The N-acetyltransferase domain-containing protein from Pythium oligandrum poses a mixed chemical problem. Its site spreads across strands, helices and a loop, with greasy side chains lying beside charged ones, so a binder has to cover hydrophobic surface without stranding polar groups. The structures here are predictions, and every change in binding is a computer model's assessment of them, not a measurement.

The target sequence is: MNAQYESDTLPSMSEFVLRVATPADAEALSALATRTCHDTYGHLPAEDLQMVLTTAFTVDNMRKEIENPLIYTVLLFSKDDETTPCGYGMVHDHRIRIGDNDSAENYIELKRLYLDKSFHGQGAAGILMIHLMDYLREKQRKVVWLGVWENNFRAQKFYQKYGFEETGEYAIPIGTTEDRALLYTLK

The starting nanobody is: QVQLVESGGGLVQAGGSLRLSCAASRRTLGILAMAWFRQAPGKEREFVAKIVIGYNITTYGDSVKGRFTISRDKGKNTVYLQMDSLKPEDTAVYYCAAEVETLFYVTSDDDYYWGQGTQVTVSS

The predicted pose of the binder on its target:
């Protein structure tokens, strides 16, 4: 339930560059994730938002996720500034690993997809999403899923455009707040 | 952290039934899946059953398929293991485990948590 989307604006590949993150990108990713989280989750009480920003999106935690062999992290850059990422996406393979009957290989999650708000409406989300969909399809897991906040109607429509359908729900505690996430599955 | 509390273990005669419960704190982390494992003395820990919370998809180990049923309460982080047609070979400590969402929390390789276990003893 943490992804953002863009409108139906056609993407311009000549204006953006994608590359796989390395641990050296952890500081830049932390800054970007902090900004995009702040911009996206303004409905949270300030203390809950601050807890998220100082735990999940620290440099150390971002480096850990980049280094995790089950997490595929890509960064999007504007060609005008190839040193500061303007968007990112994360896919978590083997997301539901509990059990001994090879169930870990059945599940892959589109964990995060976010853009700096100054790059919204330029087709950049489509560039990220097309790349991530190629990765997800190459992995050929039985269940490709994501969670999206129940009131993020723009993201819901965006994911439906790429073939995801609502198939369930789960609760997401965020400090003192509990949001309802819709479970979207690629069909 | 996630706190898991198992209950419902005990002594039962062969052919009987028991129902185990596992409750997870709903205020700690989002639960993606919950599972039961068991370990008999001198044996490796064995997978028993799993439920994927968002999909209500259930999976069973071969040795319990058809005799055990995993289920959950909607709206609660509580799962049950109904164990029917119990055999002496089912004697073990039964452990609950939960796999959690880490979207808004520190990521670790230990993405899931274990309860302390509950003893099930099946007498012949």
């Amino acid at each position: 339930m943490n992804a953002q989307y863009e409108s139906d604006t056609l993407p311009s590949m000549s204006e953006f560059v994608l590359r796989v993150a390395t641990p050296a990108d952890a500081e830049a990713l932390s800054a970007l994730a902090t900004r995009t989280c702040h911009d996206t989750y303004g409905h949270l009480p300030a203390e809950d938002l601050q807890m998220v920003l100082t735990t999940a999106f620290t440099v150390d935690n971002m480096r850990k996720e980049i280094e995790n062999p089950l997490i595929y992290t890509v960064l999007l850059f504007s060609k005008d500034d190839e040193t500061t990422p303007c968007g990112y996406g994360m896919v978590h393979d083997h997301r539901i690993r509990i059990g001994d009957n090879d169930s870990a290989e059945n599940y892959i999650e589109l964990k995060r997809l976010y853009l700096d708000k100054s790059f919204h409406g330029q087709g950049a989300a489509g560039i990220l999403m097309i790349h991530l969909m190629d990765y997800l399809r190459e992995k050929q897991r039985k269940v490709v899923w994501l969670g999206v906040w129940e009131n993020n109607f723009r993201a819901q429509k965006f994911y439906q455009k790429y073939g995801f359908e609502e198939t369930g729900e789960y609760a997401i505690p965020i400090g003192t707040t509990e949001d309802r996430a819709l479970l979207y599955t690629l069909k | 952290q996630v706190q898991l509390v198992e209950s419902g273990g005990g002594l039962v005669q062969a052919g009987g039934s028991l129902r185990l419960s596992c409750a997870a704190s709903r205020r700690t982390l989002g639960i993606l899946a919950m599972a039961w494992f068991r370990q008999a003395p001198g044996k490796e820990r064995e997978f028993v059953a799993k439920i994927v919370i968002g999909y209500n998809i259930t999976t069973y180990g071969d040795s319990v398929k058809g005799r055990f049923t995993i289920s959950r309460d909607k709206g609660k982080n509580t799962v049950y293991l109904q164990m029917d047609s119990l055999k002496p070979e089912d004697t073990a400590v039964y452990y609950c485990a939960a796999e959690v969402e880490t979207l808004f929390y520190v990521t670790s390789d230990d993405d899931y948590y274990w309860g302390q276990g509950t003893q099930v003893t099946v007498s012949s």

Numbering is sequential along each chain, not by antibody convention. Edited residues are the binder's, and the partners they contact are the target's. At the outset, the binder's Glu99 forms a salt bridge with Arg95, its Ala35, Phe37 and Lys50 gather around Ile98, and its Tyr55 lies against Val143 and Leu183.

The first design changes Asp109 to Phe in CDR3, and predicted affinity falls sharply. The aspartate has no stable partner, and the variant cannot be placed on the target with confidence, so the contacts offer no explanation.

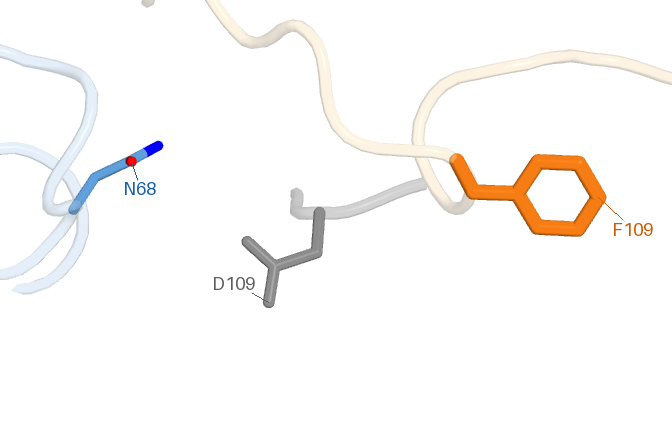
Asp109 to Phe near target Asn68, with the variant overlaid on the earlier pose, the old side chain in gray, the new in orange and target residues in blue. Each close-up shows one of several predicted models, with close polar atoms joined by dashes; a bond that most other predictions lack is treated as absent in the text.

With Gly54 to Leu in CDR2, predicted affinity increases. Glycine only grazes the target, whereas leucine rests against Ile96, Trp145, Tyr170 and Leu183, probably covering a hydrophobic patch that was left open. This becomes the running best.

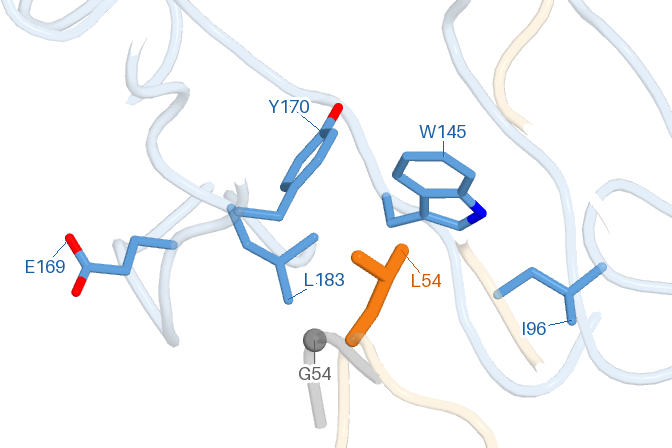
Gly54 to Leu, with target Ile96, Trp145, Tyr170 and Leu183.

Thr59 to His, also in CDR2, leaves computed binding about level. Threonine has no lasting contact here, while histidine meets Ser103 and hydrogen-bonds to Tyr107. The binder's Tyr55 loses its packing on Tyr107, which may offset the gain. The edit is not kept.

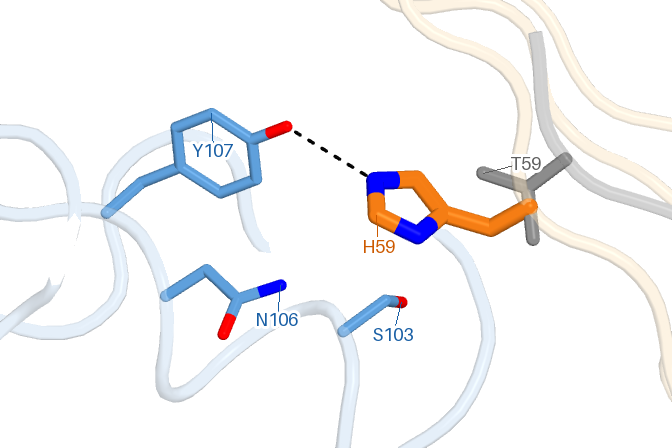
Thr59 to His, with target Ser103, Asn106 and Tyr107.

The design with Leu54 to Phe badly underperforms in silico. The ring gives up Tyr170 and reaches Tyr107 and Val143, the very residues that the binder's Tyr55 now loses. The neighboring aromatics seem to compete for one surface, and leucine stays.

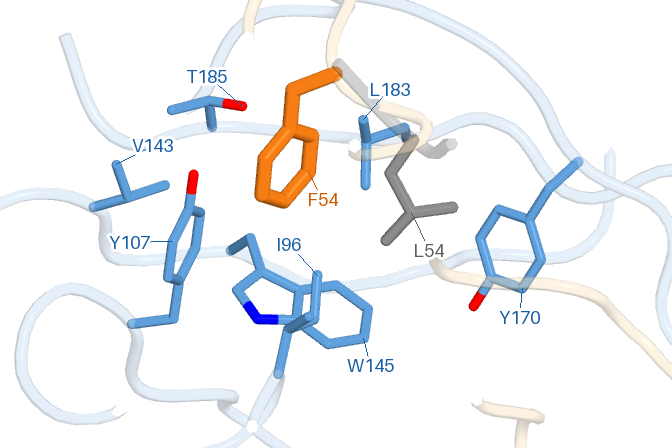
Leu54 to Phe, with target Tyr107, Val143, Trp145 and Tyr170.

In CDR3, Tyr112 to Met is predicted to be tolerated, with no real gain. Methionine keeps the packing on Ile98 but drops the contacts with Arg97, including a backbone hydrogen bond, which suggests that these matter little. Tyrosine is retained.

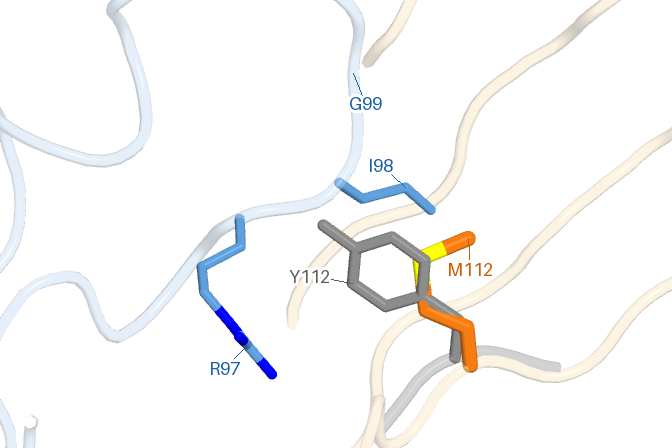
Tyr112 to Met, with target Arg97, Ile98 and Gly99.

Back in CDR2, Tyr55 to Gly sends computed binding steeply down. Tyrosine covers Tyr107, Val143 and Leu183 and hydrogen-bonds to Thr185, while glycine merely brushes Thr167. Uncovering that largely nonpolar strand surface is the likely cost, and the edit is discarded.

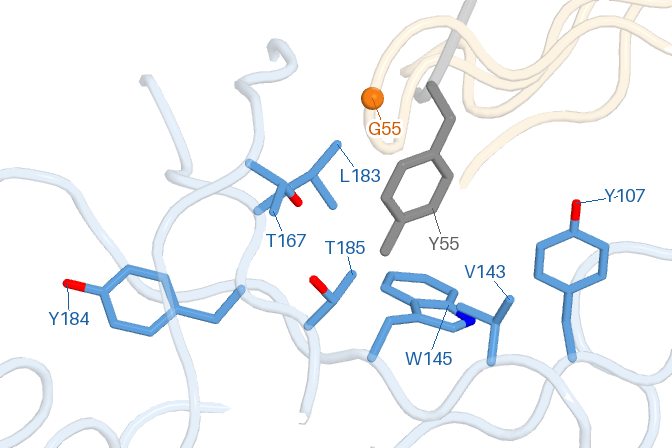
Tyr55 to Gly, with target Tyr107, Val143, Leu183 and Thr185.

At the same position, Tyr55 to Phe is predicted to be advantageous. Without the hydroxyl, the hydrogen bond to Thr185 becomes a packing contact, and the ring adds Trp145 while keeping Tyr107, Val143 and Leu183. Taken with the glycine result, this implies that the ring is what counts. The running best now carries Leu54 and Phe55.

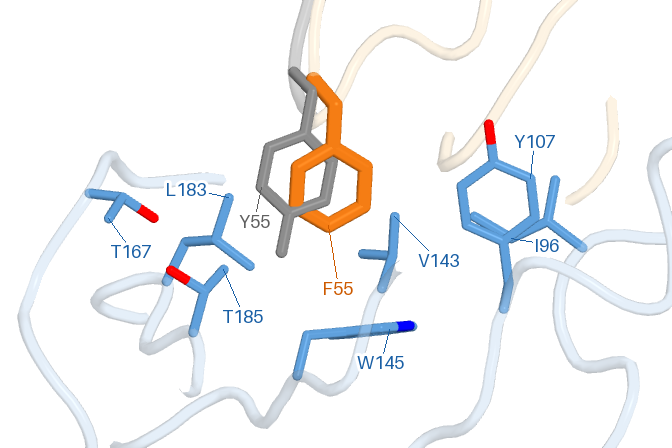
Tyr55 to Phe, with target Tyr107, Val143, Trp145, Leu183 and Thr185.

Changing Tyr105 to Val in CDR3 makes little difference to predicted affinity. Tyrosine lies against Met51 and Pro173 and hydrogen-bonds to the backbone of Pro173 and Gly175, whereas valine hardly reaches Asn61. Those contacts may be dispensable, or a new salt bridge from the binder's Glu101 to Arg95 may compensate. Tyrosine stays.

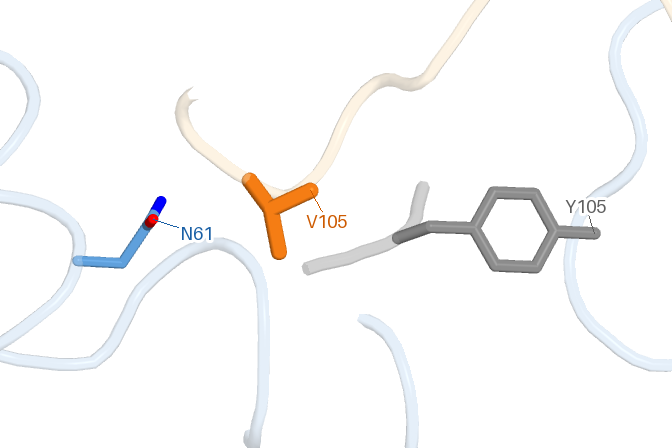
Tyr105 to Val beside target Asn61, with the old binder overlaid on the new pose.

Thr59 to His returns, now alongside Phe55, and computed binding goes up. Histidine trades threonine's hydrogen bond with Asp100 for one with Tyr107, and packs against both Tyr107 and Ser103. This time the binder's residue 55 keeps its hold on Tyr107 and gains Ile96, which may be why the same edit fares differently. His59 joins the running best.

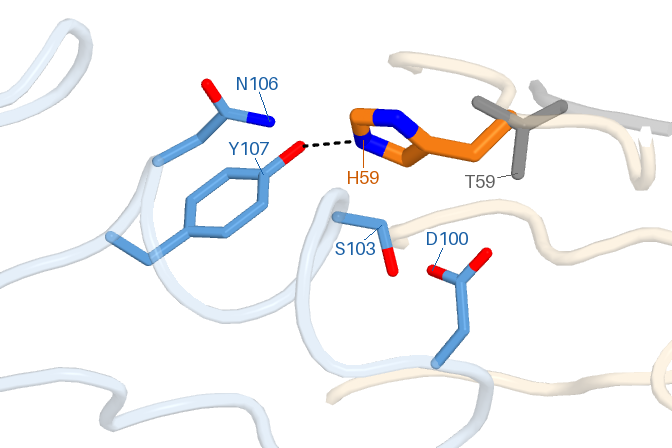
Thr59 to His, with target Asp100, Ser103 and Tyr107.

In CDR1, Ala33 to Met is predicted to be severely damaging. Alanine just skims Ile96 and Ile98. Methionine packs against Ile96, but the pose moves, separating the binder's Ala35 from Ile98 and its Phe47 from Gly99. There is probably too little room for a long side chain, so alanine remains.

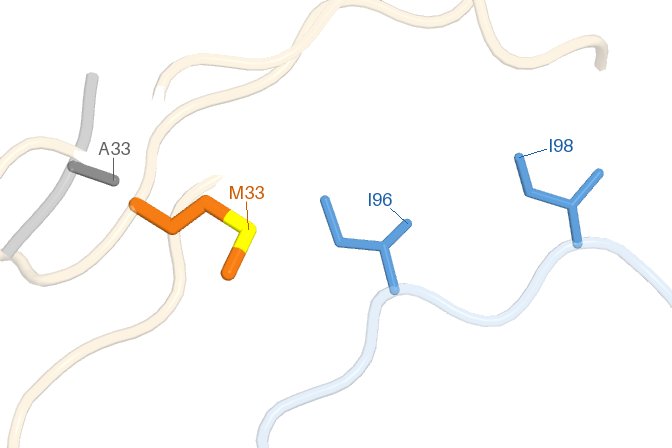
Ala33 to Met, with target Ile96 and Ile98.

For Glu101 to Tyr in CDR3, predicted affinity is essentially unchanged. Glutamate pairs with Arg95 but also sits near the like charge of Glu109. Tyrosine sheds both interactions, keeps Ile172 and picks up Tyr170 as the binder's Leu32 loses it. The exchanges appear to cancel, and the edit is not adopted.

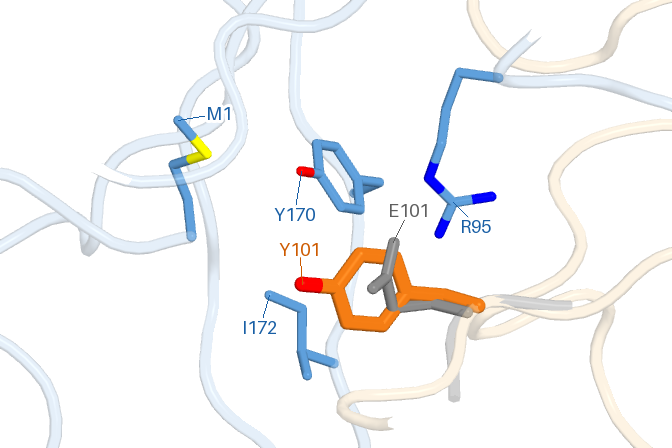
Glu101 to Tyr, with target Arg95, Tyr170 and Ile172.

With Leu54 to Arg in CDR2, predicted affinity is much lower. Arginine still touches Trp145 and Tyr170 but loses Leu183, and the binder shifts, taking its His59 out of packing with Tyr107. A long, charged side chain seems ill suited to this hydrophobic patch, and leucine is kept.

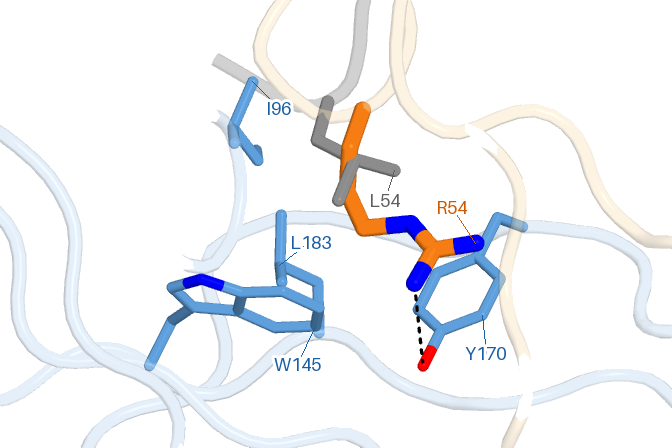
Leu54 to Arg, with target Trp145, Tyr170 and Leu183.

The design carrying Ala98 to Met in CDR3 underperforms in silico and is set aside. Both side chains make only glancing contact with Ile98, so the added bulk finds no new partner. Contacts reshuffle elsewhere, but none clearly explains the decline.

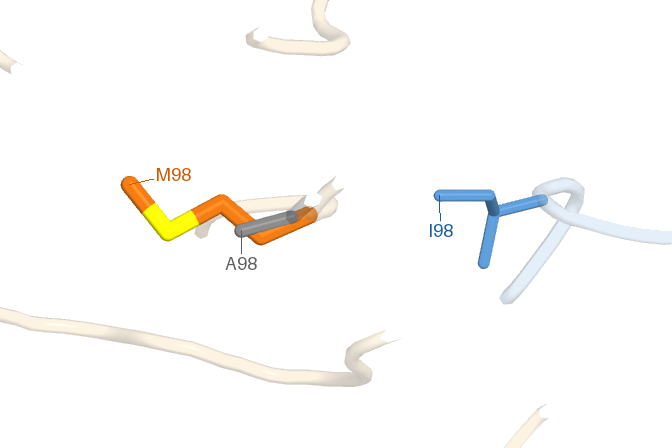
Ala98 to Met, with target Ile98.

Predicted affinity decreases with Leu29 to Phe in CDR1. Leucine sits against Ala171 and Glu178, while phenylalanine leaves both and only grazes Pro173. The flat ring presumably fits this spot less well than the branched chain, which is retained.

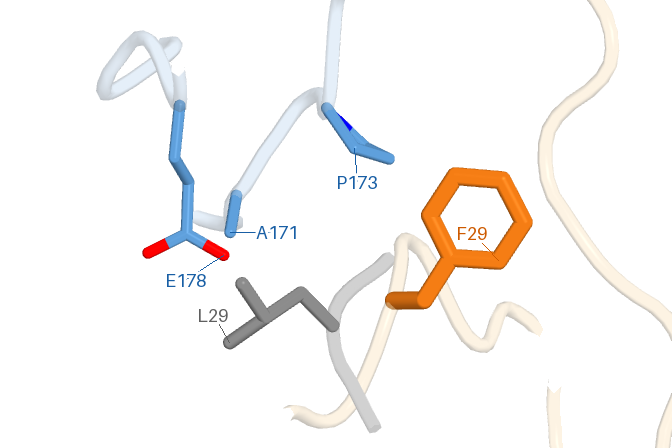
Leu29 to Phe, with target Ala171, Pro173 and Glu178.

Glu99 to Trp in CDR3 lowers computed binding drastically. Glutamate combines its Arg95 salt bridge with hydrogen bonds to the backbone of Arg97 and Ile98. Tryptophan loses these, and although it bonds to the backbone of Arg95 and still packs on Ile96 and Arg97, the pose changes. Lost charge and added bulk could both contribute, and glutamate stays.

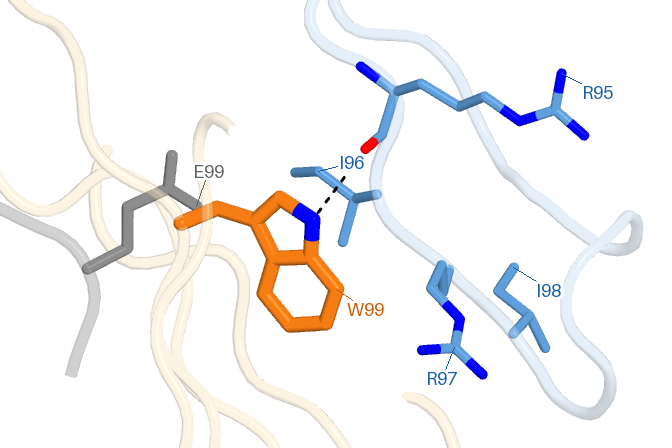
Glu99 to Trp, with target Arg95, Ile96, Arg97 and Ile98.

Further along CDR3, Leu103 to Met is predicted to be damaging. Leucine nestles against the target's Val52 and Ile174, whereas the methionine residue makes only a backbone hydrogen bond with Arg112. That looks like poor compensation for the hydrophobic packing, and the edit is dropped.

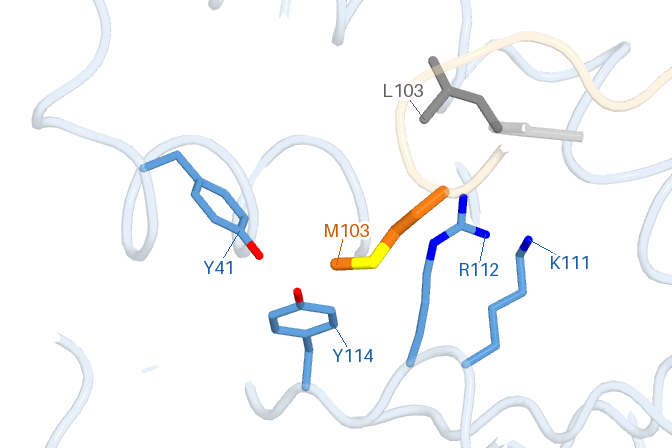
Leu103 to Met among target Tyr41, Lys111, Arg112 and Tyr114, with the old binder overlaid on the new pose.

With Ala35 to Val in CDR1, predicted affinity is far lower. Valine keeps alanine's contact with Ile98 and adds Gly99, yet the binder's Lys50 loses its packing on Ser103 and its Phe55 leaves Ile96. Crowding by the branched side chain is plausible, though the contacts alone do not account for so large a fall. Alanine is retained.

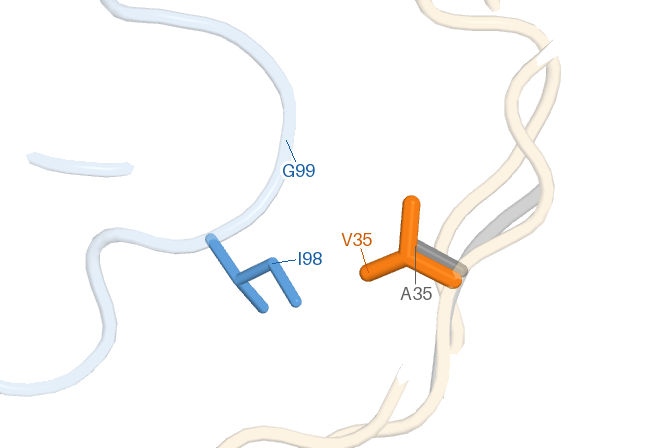
Ala35 to Val, with target Ile98 and Gly99.

The best design overall combines Gly54 to Leu, Tyr55 to Phe and Thr59 to His, all in CDR2. Its predicted affinity is much higher than that of the starting nanobody, and its interface is modelled with confidence.

Its sequence is: QVQLVESGGGLVQAGGSLRLSCAASRRTLGILAMAWFRQAPGKEREFVAKIVILFNITHYGDSVKGRFTISRDKGKNTVYLQMDSLKPEDTAVYYCAAEVETLFYVTSDDDYYWGQGTQVTVSS

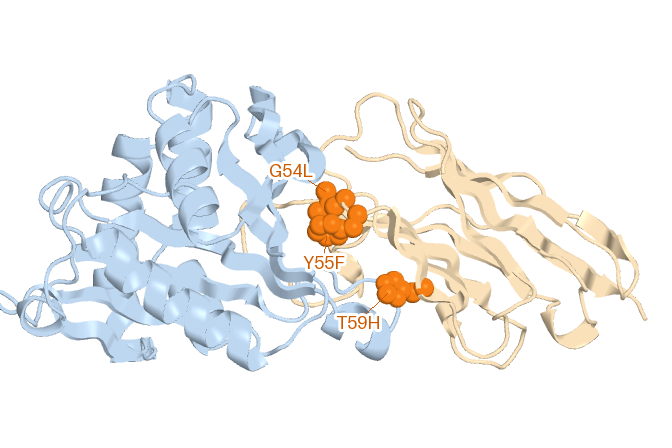
The final complex, with the target in pale blue, the binder in pale orange and the side chains that differ from the start as orange spheres.

For this target, the predictions favor well-fitted hydrophobic cover of the strands. At binder position 54 that means leucine against Trp145, Tyr170 and Leu183, and at 55 a phenylalanine over Tyr107, Val143 and Trp145. With that pair in place, histidine at 59 can both pack on and hydrogen-bond to Tyr107. The target's stretch from Arg95 to Ile98 is best met by glutamate at 99, which suits its charge and backbone, and by small residues at 33, 35 and 98. Leucine is preferred at binder positions 29 and 103, while 101, 105 and 112 each accept the substitute tried.

The predictions argue against phenylalanine or arginine at binder position 54, removing the ring at 55, replacing Asp109 with phenylalanine, and adding bulk where the binder closes around the target's Ile96 and Ile98.